# A minibinder for Coriobacteriia DNA gyrase

The starting design is a 67-residue, three-helix minibinder that lays its first helix across DNA gyrase from Coriobacteriia, possibly a single domain of the enzyme. All structures and binding effects here are a model's predictions, presumably reasonable but never measured.

Target sequence: MDSEGGGKVYLTFHKSFVREGVPYVDRDTGEERTFNSVTLPSDTVLDGIAVGGFRFSPLFVDRSRFDEDQRVVPLLADREVRLTRVARDAEGNVVLGDDGEPEVEELRAKPQQIKDALSEARRAWARQHAQERSLRERAGAARDGAGPLGRGVARQASREIPS

Starting design: NFEAYLSPEFMVEMIFNTAVELLYKVKDKKKKREMLKKFFKEQPNVKDYKIVERKFEELLKELLKAQ

Residues belong to the binder unless marked as the target's. Along helix 1, Phe10 and Met14 rest on target Phe17 and Thr39, while Asn17 hydrogen-bonds to the backbone of target Gly53 and Val86. Thr18 hydrogen-bonds to target Ser37, and Glu13 and Glu21 pair with target Arg88 and Arg55. The N-terminal loop reaches target Trp125, helix 2 covers the target strand around Tyr24, and helix 3 touches target Pro102.

## Phe10→Glu, Leu22→Ile, Arg54→Lys

Phe10 sits among target Phe17, Thr39, Pro41, Ser42, Gly52 and Gly53. Leu22 touches target Tyr24 and Phe35, and Arg54 has no steady partner. With these mutations, the predicted interaction is strongly disfavoured, so the starting design stays. Glu10 holds only target Ser42, Ile22 trades target Tyr24 for Val22, and Asn17 loses its bond to target Gly53. Lost packing may contribute, but no mutation can be blamed alone.

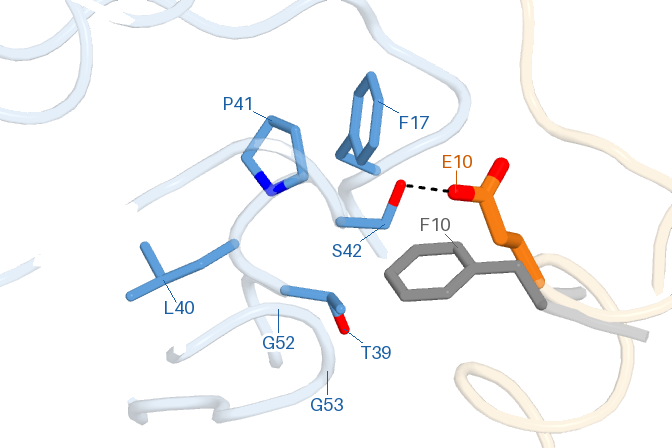
Phe10→Glu beside target Phe17, Thr39, Pro41 and Ser42, with the old side chain gray, the new one orange and target residues blue. The close-ups each come from a single predicted structure, whose polar contacts are dashed; the discussion ignores those that don't recur across predictions.

## Phe10→Arg, Ala66→Ile

This mutant replaces the same ring with arginine, and Ala66, which grazes target Asp99 and Gly100, with isoleucine. Predicted affinity stands far below that of the starting design. The model cannot place the mutant reliably, so no contacts explain the loss, though a positive charge may suit the largely nonpolar site poorly.

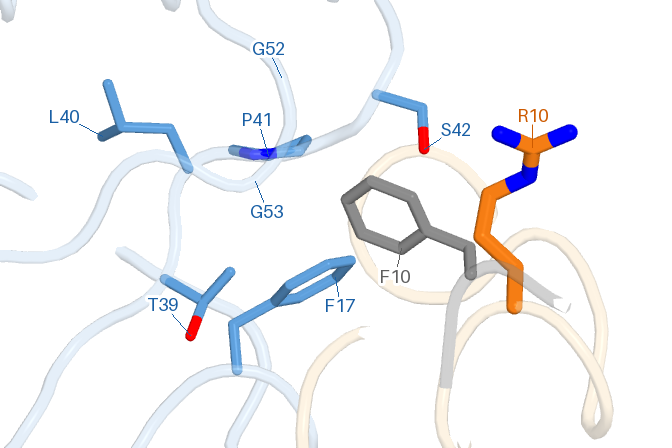
Phe10→Arg with target Phe17, Thr39, Pro41 and Ser42.

## Glu3→Phe, Lys25→Arg, Val26→Thr

Glu3 lies against target His14, Lys25 rests on target Tyr24 and Phe35, and Val26 brushes that tyrosine. The mutant is predicted to outbind the starting design and becomes the best design so far. Phe3 meets target Phe17, Pro41, Ala121 and Arg122, Arg25 keeps the lysine's partners, and Thr26 hydrogen-bonds to the backbone of target Val25. Both the packing and the new bond could help.

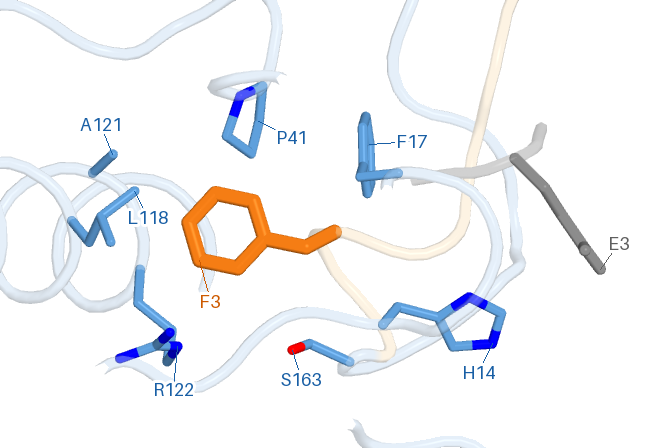
Glu3→Phe near target His14, Phe17, Pro41 and Arg122, with the old binder overlaid on the new pose.

## Phe3→Leu, Ala4→Asp, Met35→Leu

Phe3 occupies its new patch, Ala4 touches target His14, and Met35 spans target Pro23, Tyr24 and Val25. These mutations yield roughly equal predicted affinity and are not kept. Leu3 loses steady contact, Asp4 hydrogen-bonds to target Trp125, and Leu35 releases target Val25. Either the gains offset the losses or the ring's packing matters little.

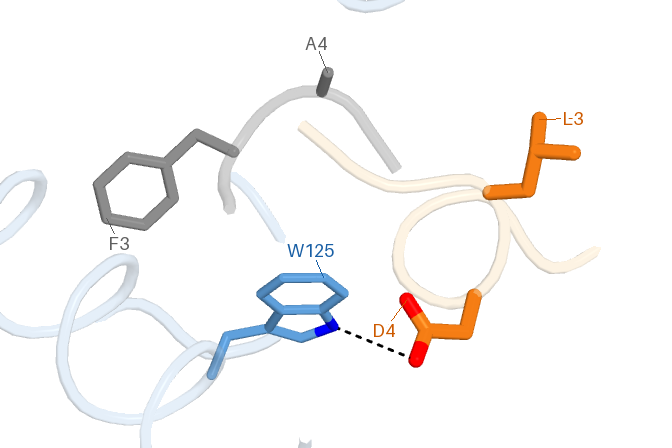
Phe3→Leu and Ala4→Asp with target Trp125, the old binder overlaid on the new pose.

## Leu6→Pro, Val20→Thr, Glu62→His

Leu6 contacts target Ser16 and Phe17, Val20 contacts target Val86 and Pro102, and Glu62 has no steady partner. In this model, the mutations leave binding about level with the best design so far, which stays. Pro6 retains the leucine's contacts, Thr20 keeps only target Pro102, and His62 reaches target Leu96, perhaps compensating.

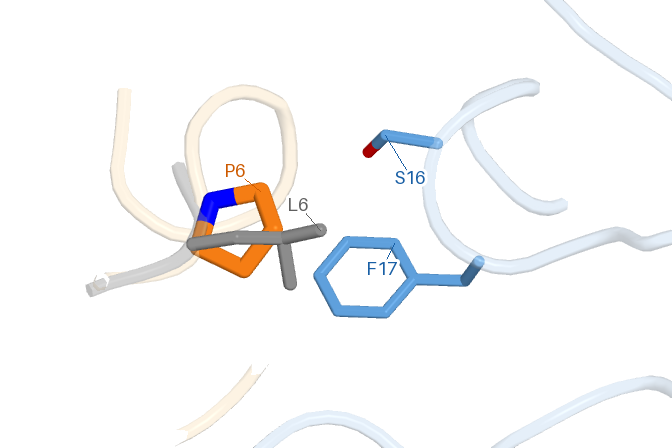
Leu6→Pro beside target Ser16 and Phe17.

## Asn1→Gln, Phe39→Ala

Asn1 touches target His14 and shares a backbone hydrogen bond with target Ser163, while Phe39 covers target Val22. The modelled interaction loses strength against the best design so far, and the mutant is dropped. Gln1 only skims target Trp125. Ala39 bonds through its backbone to target Arg19 but leaves the valine, plausibly costing hydrophobic contact.

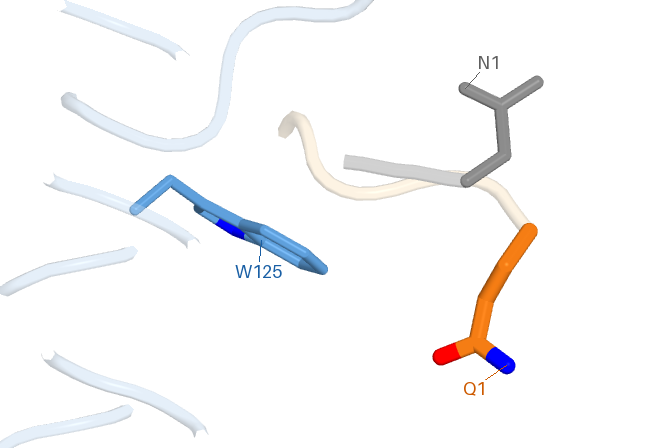
Asn1→Gln with target Trp125, the old binder overlaid on the new pose.

## Glu13→Lys, Gln43→Ser, Glu62→Phe

Glu13 forms a salt bridge with target Arg88, Gln43 hydrogen-bonds to target Arg19, and Glu62 is free of the target. The predicted interaction is essentially unaffected, and nothing is carried forward. Lys13 now faces a like charge and Ser43 loses the hydrogen bond, but Phe62 settles on target Val94 and Leu96, which may repay those costs.

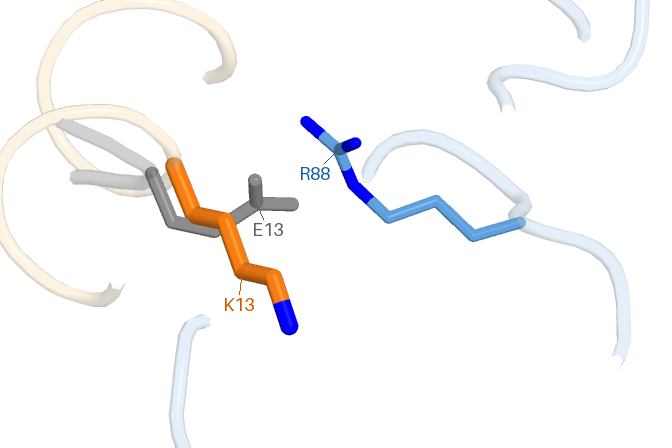
Glu13→Lys beside target Arg88.

## Asn1→Ser, Tyr24→Lys, Arg25→Lys

Asn1 contacts target His14 and Ser163. The binder's Tyr24 lies on target Glu101 and Val104 and bonds to the backbone of target Pro102, while Arg25 covers target Tyr24 and Phe35. Computed affinity falls far below that of the best design so far, which stays. No dependable pose emerges, so losing the tyrosine is only a possible cause.

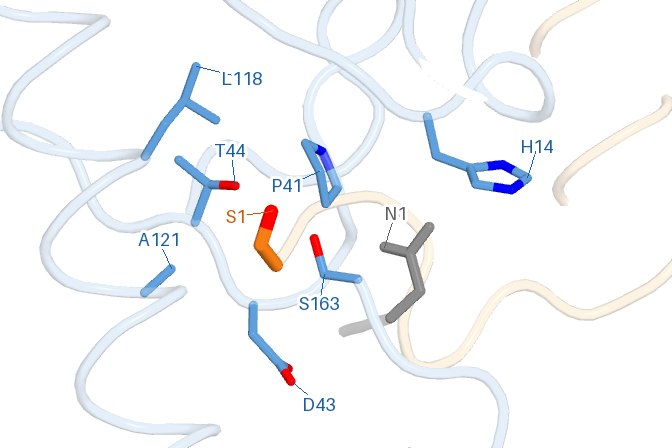
Asn1→Ser near target His14 and Ser163, with the mutant overlaid on the earlier pose.

## Leu22→Ile, Glu42→Gln

Leu22 now touches only target Phe35, and Glu42 makes no lasting contact. This mutant is expected to outbind the best design so far and replaces it. Ile22 adds target Val22, as does Thr18, and Gln42 hydrogen-bonds to the backbone of target Gly21. Either mutation could tighten the fit along this stretch.

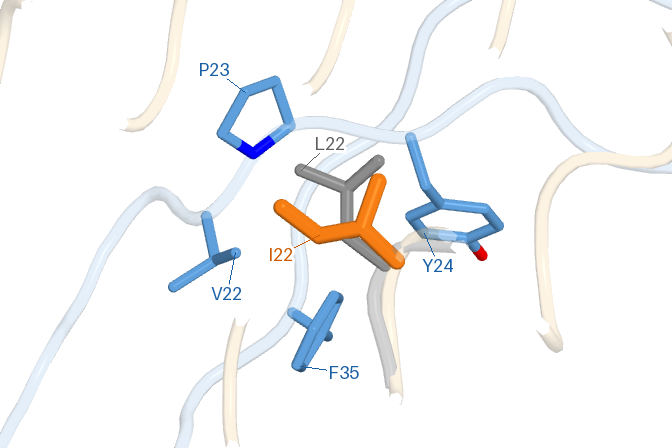
Leu22→Ile among target Val22, Pro23, Tyr24 and Phe35.

## Asn17→Arg, Val20→Ser

Asn17 bridges the backbones of target Gly53 and Val86, and Val20 rests on target Val86 and Pro102. The mutations bring a large predicted loss of affinity and are discarded. The binder shifts, Arg17 touches target Gly53 without the hydrogen bonds, and Ser20 scarcely reaches target Val86. Arginine is probably too long for the bridge, and serine offers little nonpolar surface.

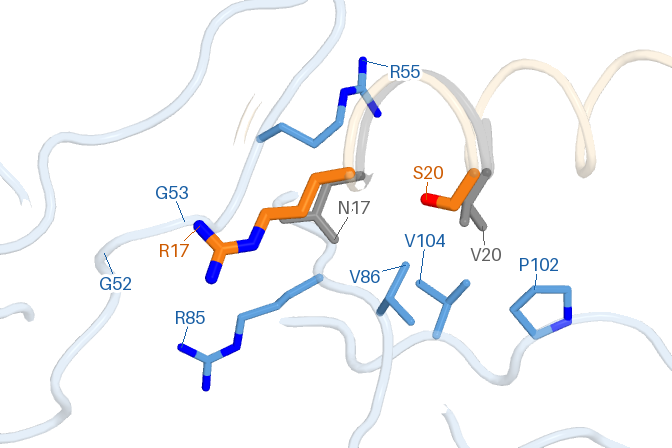
Asn17→Arg and Val20→Ser with target Gly53, Arg55, Val86 and Pro102.

## Ala4→Gln, Asn17→Tyr, Lys27→Asp

Asn17 makes the same bridge, while Ala4 grazes target His14 and Ser16, and Lys27 grazes target Arg27. In this model, the mutations leave the binder much worse at binding, and none is kept. Its placement is too uncertain to read contacts, but a bulky ring may not fit where the small amide sits.

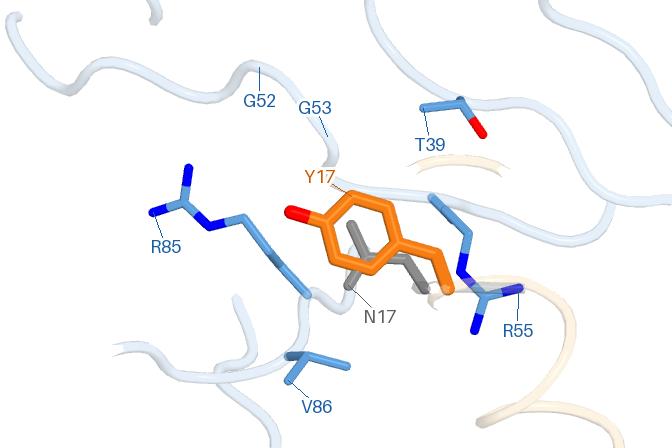
Asn17→Tyr with target Gly53, Arg55, Arg85 and Val86.

## Val46→Asn, Tyr49→Thr

Val46, in the loop before helix 3, has no steady target contact, and Tyr49 just brushes target Arg19. The predicted interaction gains strength over the best design so far, and both mutations are carried forward. Neither new residue holds the target, so the contacts do not explain the gain.

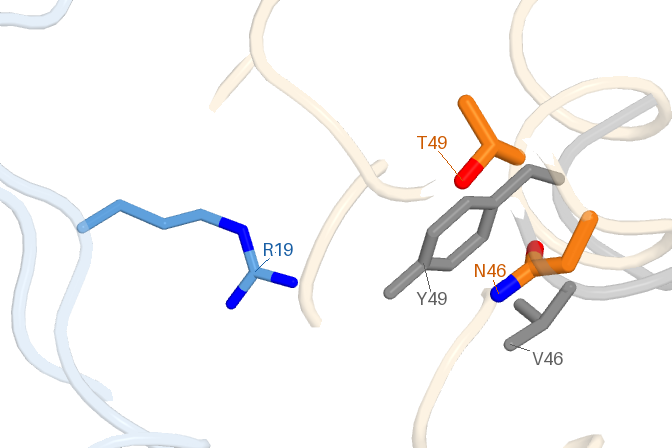
Tyr49→Thr and Val46→Asn with target Arg19.

## Asn1→Ser, Gln43→Glu, Ala66→Leu

Asn1 and Ala66 now lack steady partners, while Gln43 hydrogen-bonds to target Arg19. Predicted binding is about unchanged, so the best design so far stays. Glu43 forms a salt bridge with that arginine, Ser1 skims target His14, and Leu66 skims target Asp99 and Gly100. In water, the charge pair may be worth little more than the bond it replaces.

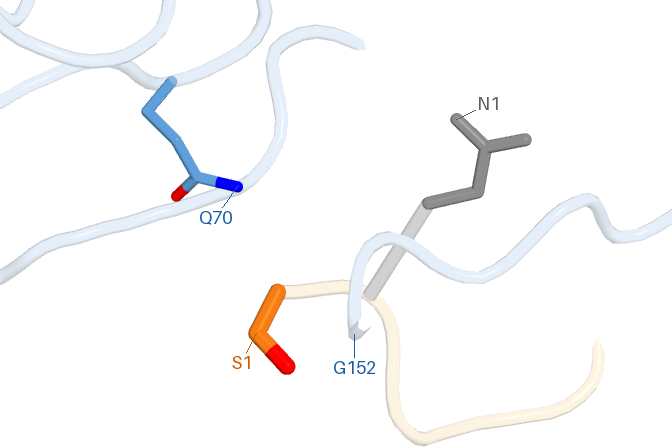
Asn1→Ser with target Gln70 and Gly152, the old binder overlaid on the new pose.

## Ala4→Met, Thr18→Met, Arg25→Ala

Thr18 nestles against target Val22 and Phe35 and bonds to target Ser37. Arg25 covers target Tyr24 and Phe35, and Ala4 is free. Predicted affinity stands far below that of the best design so far, and the mutant is dropped. Met18 loses the hydrogen bond, neither it nor Ala25 reaches target Phe35, and Met4 only grazes target Ser16. Disrupting the close fit around that phenylalanine is a likely cause.

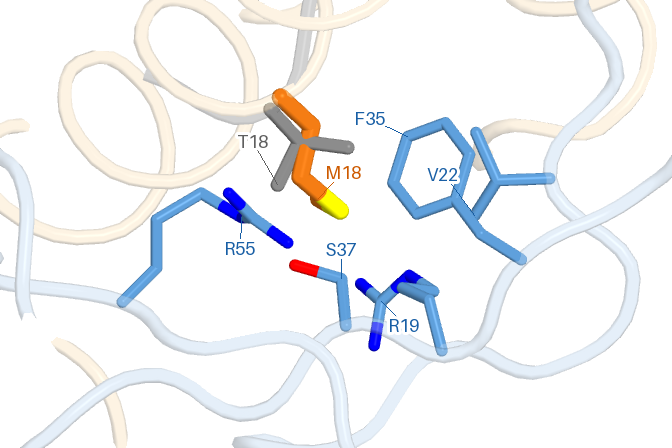
Thr18→Met among target Arg19, Val22, Phe35 and Ser37.

## Phe10→Glu, Arg25→Leu, Gln43→Glu

Phe10 fills its site beside target Phe17 and Pro41, Arg25 lies on target Tyr24 and Phe35, and Gln43 bonds to target Arg19. The mutant is predicted to roughly match the best design so far and is not adopted. Glu10 hydrogen-bonds to target Ser42, including its backbone, Leu25 keeps both aromatic partners, and Glu43 pairs with target Arg19. Glu10 also appears in the first mutant, so its effect may depend on context; here Asn17 keeps its bond to target Gly53.

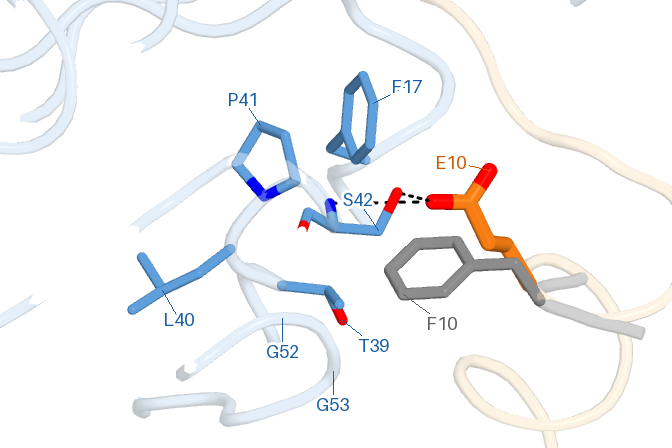
Phe10→Glu with target Phe17, Thr39, Pro41 and Ser42.

## Phe3→Pro, Lys31→Glu, Phe39→Met

Phe3 touches target Phe17, Lys31 touches target Val25, and Phe39 spans target Arg19, Val22 and Pro23. In this model, the mutations appear to weaken binding, and they are set aside. Pro3 hardly reaches its partner, Glu31 keeps its contact, and Met39 retains only target Arg19. Reduced aromatic packing at either site could be responsible.

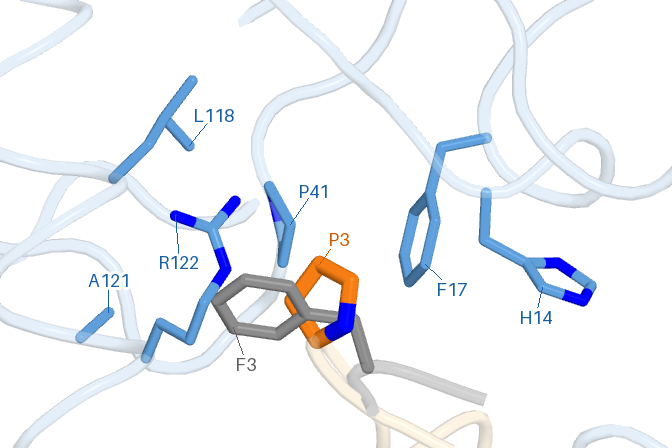
Phe3→Pro near target His14, Phe17, Pro41 and Arg122.

## Leu23→Ile, Arg25→Lys, Phe39→Arg

Leu23 brushes target Glu101 and Pro102, Arg25 rests on target Tyr24 and Phe35, and Phe39 covers target Arg19, Val22 and Pro23. The modelled interaction loses much of its strength against the best design so far, which stays. The binder shifts, and although Lys25 keeps its partners, Ile23 and Arg39 have none. Arginine probably suits a nonpolar patch beside target Arg19 poorly.

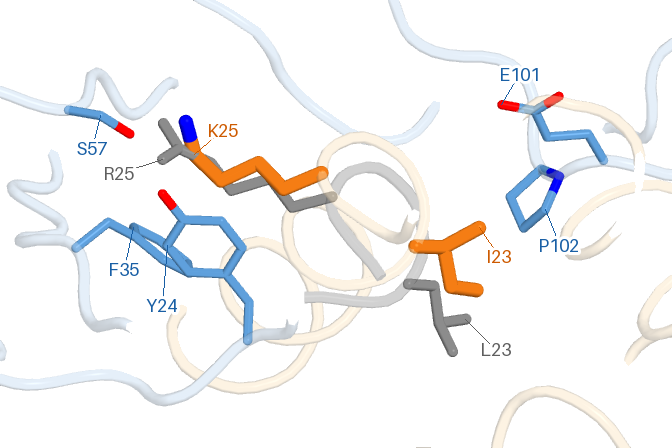
Arg25→Lys and Leu23→Ile with target Tyr24, Phe35, Glu101 and Pro102.

## The final design

The best design overall carries Glu3→Phe, Leu22→Ile, Lys25→Arg, Val26→Thr, Glu42→Gln, Val46→Asn and Tyr49→Thr. It is predicted to bind far better than the starting design, with a confidently modelled interface.

Final sequence: NFFAYLSPEFMVEMIFNTAVEILYRTKDKKKKREMLKKFFKQQPNNKDTKIVERKFEELLKELLKAQ

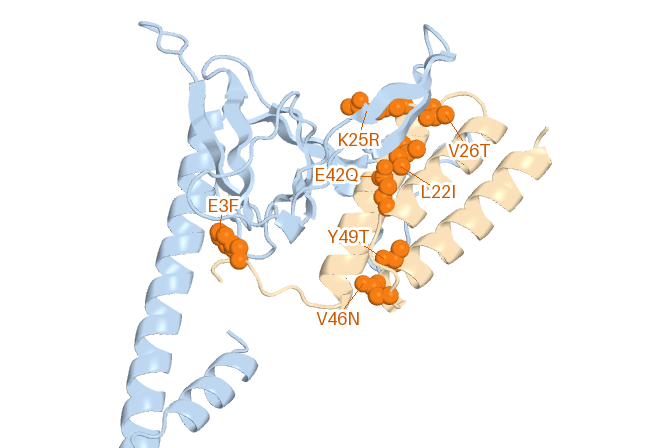
The final complex, with the target pale blue, the binder pale orange and side chains that differ from the start as orange spheres.

## What this target wants

Because every mutant combines mutations, these preferences are inferences. The predictions favour small hydrogen-bonding residues in the middle of helix 1: Asn17 for the backbone of target Gly53 and Val86, and Thr18 for target Ser37. They also favour nonpolar cover over target Val22, Pro23, Tyr24 and Phe35, supplied by Ile22, Met35, an aromatic Phe39, and arginine or leucine at position 25. Thr26 and Gln42 add bonds to the neighbouring target backbone.

Phe10 packs broadly, although glutamate is tolerated there in one setting. Glu21 pairs with target Arg55 but is never varied, while positions 6, 13, 43 and 62 appear more forgiving. The predictions argue against bulky residues at 17 or 18, arginine at 10, and replacing Phe39, and they suggest caution in removing the binder's Tyr24.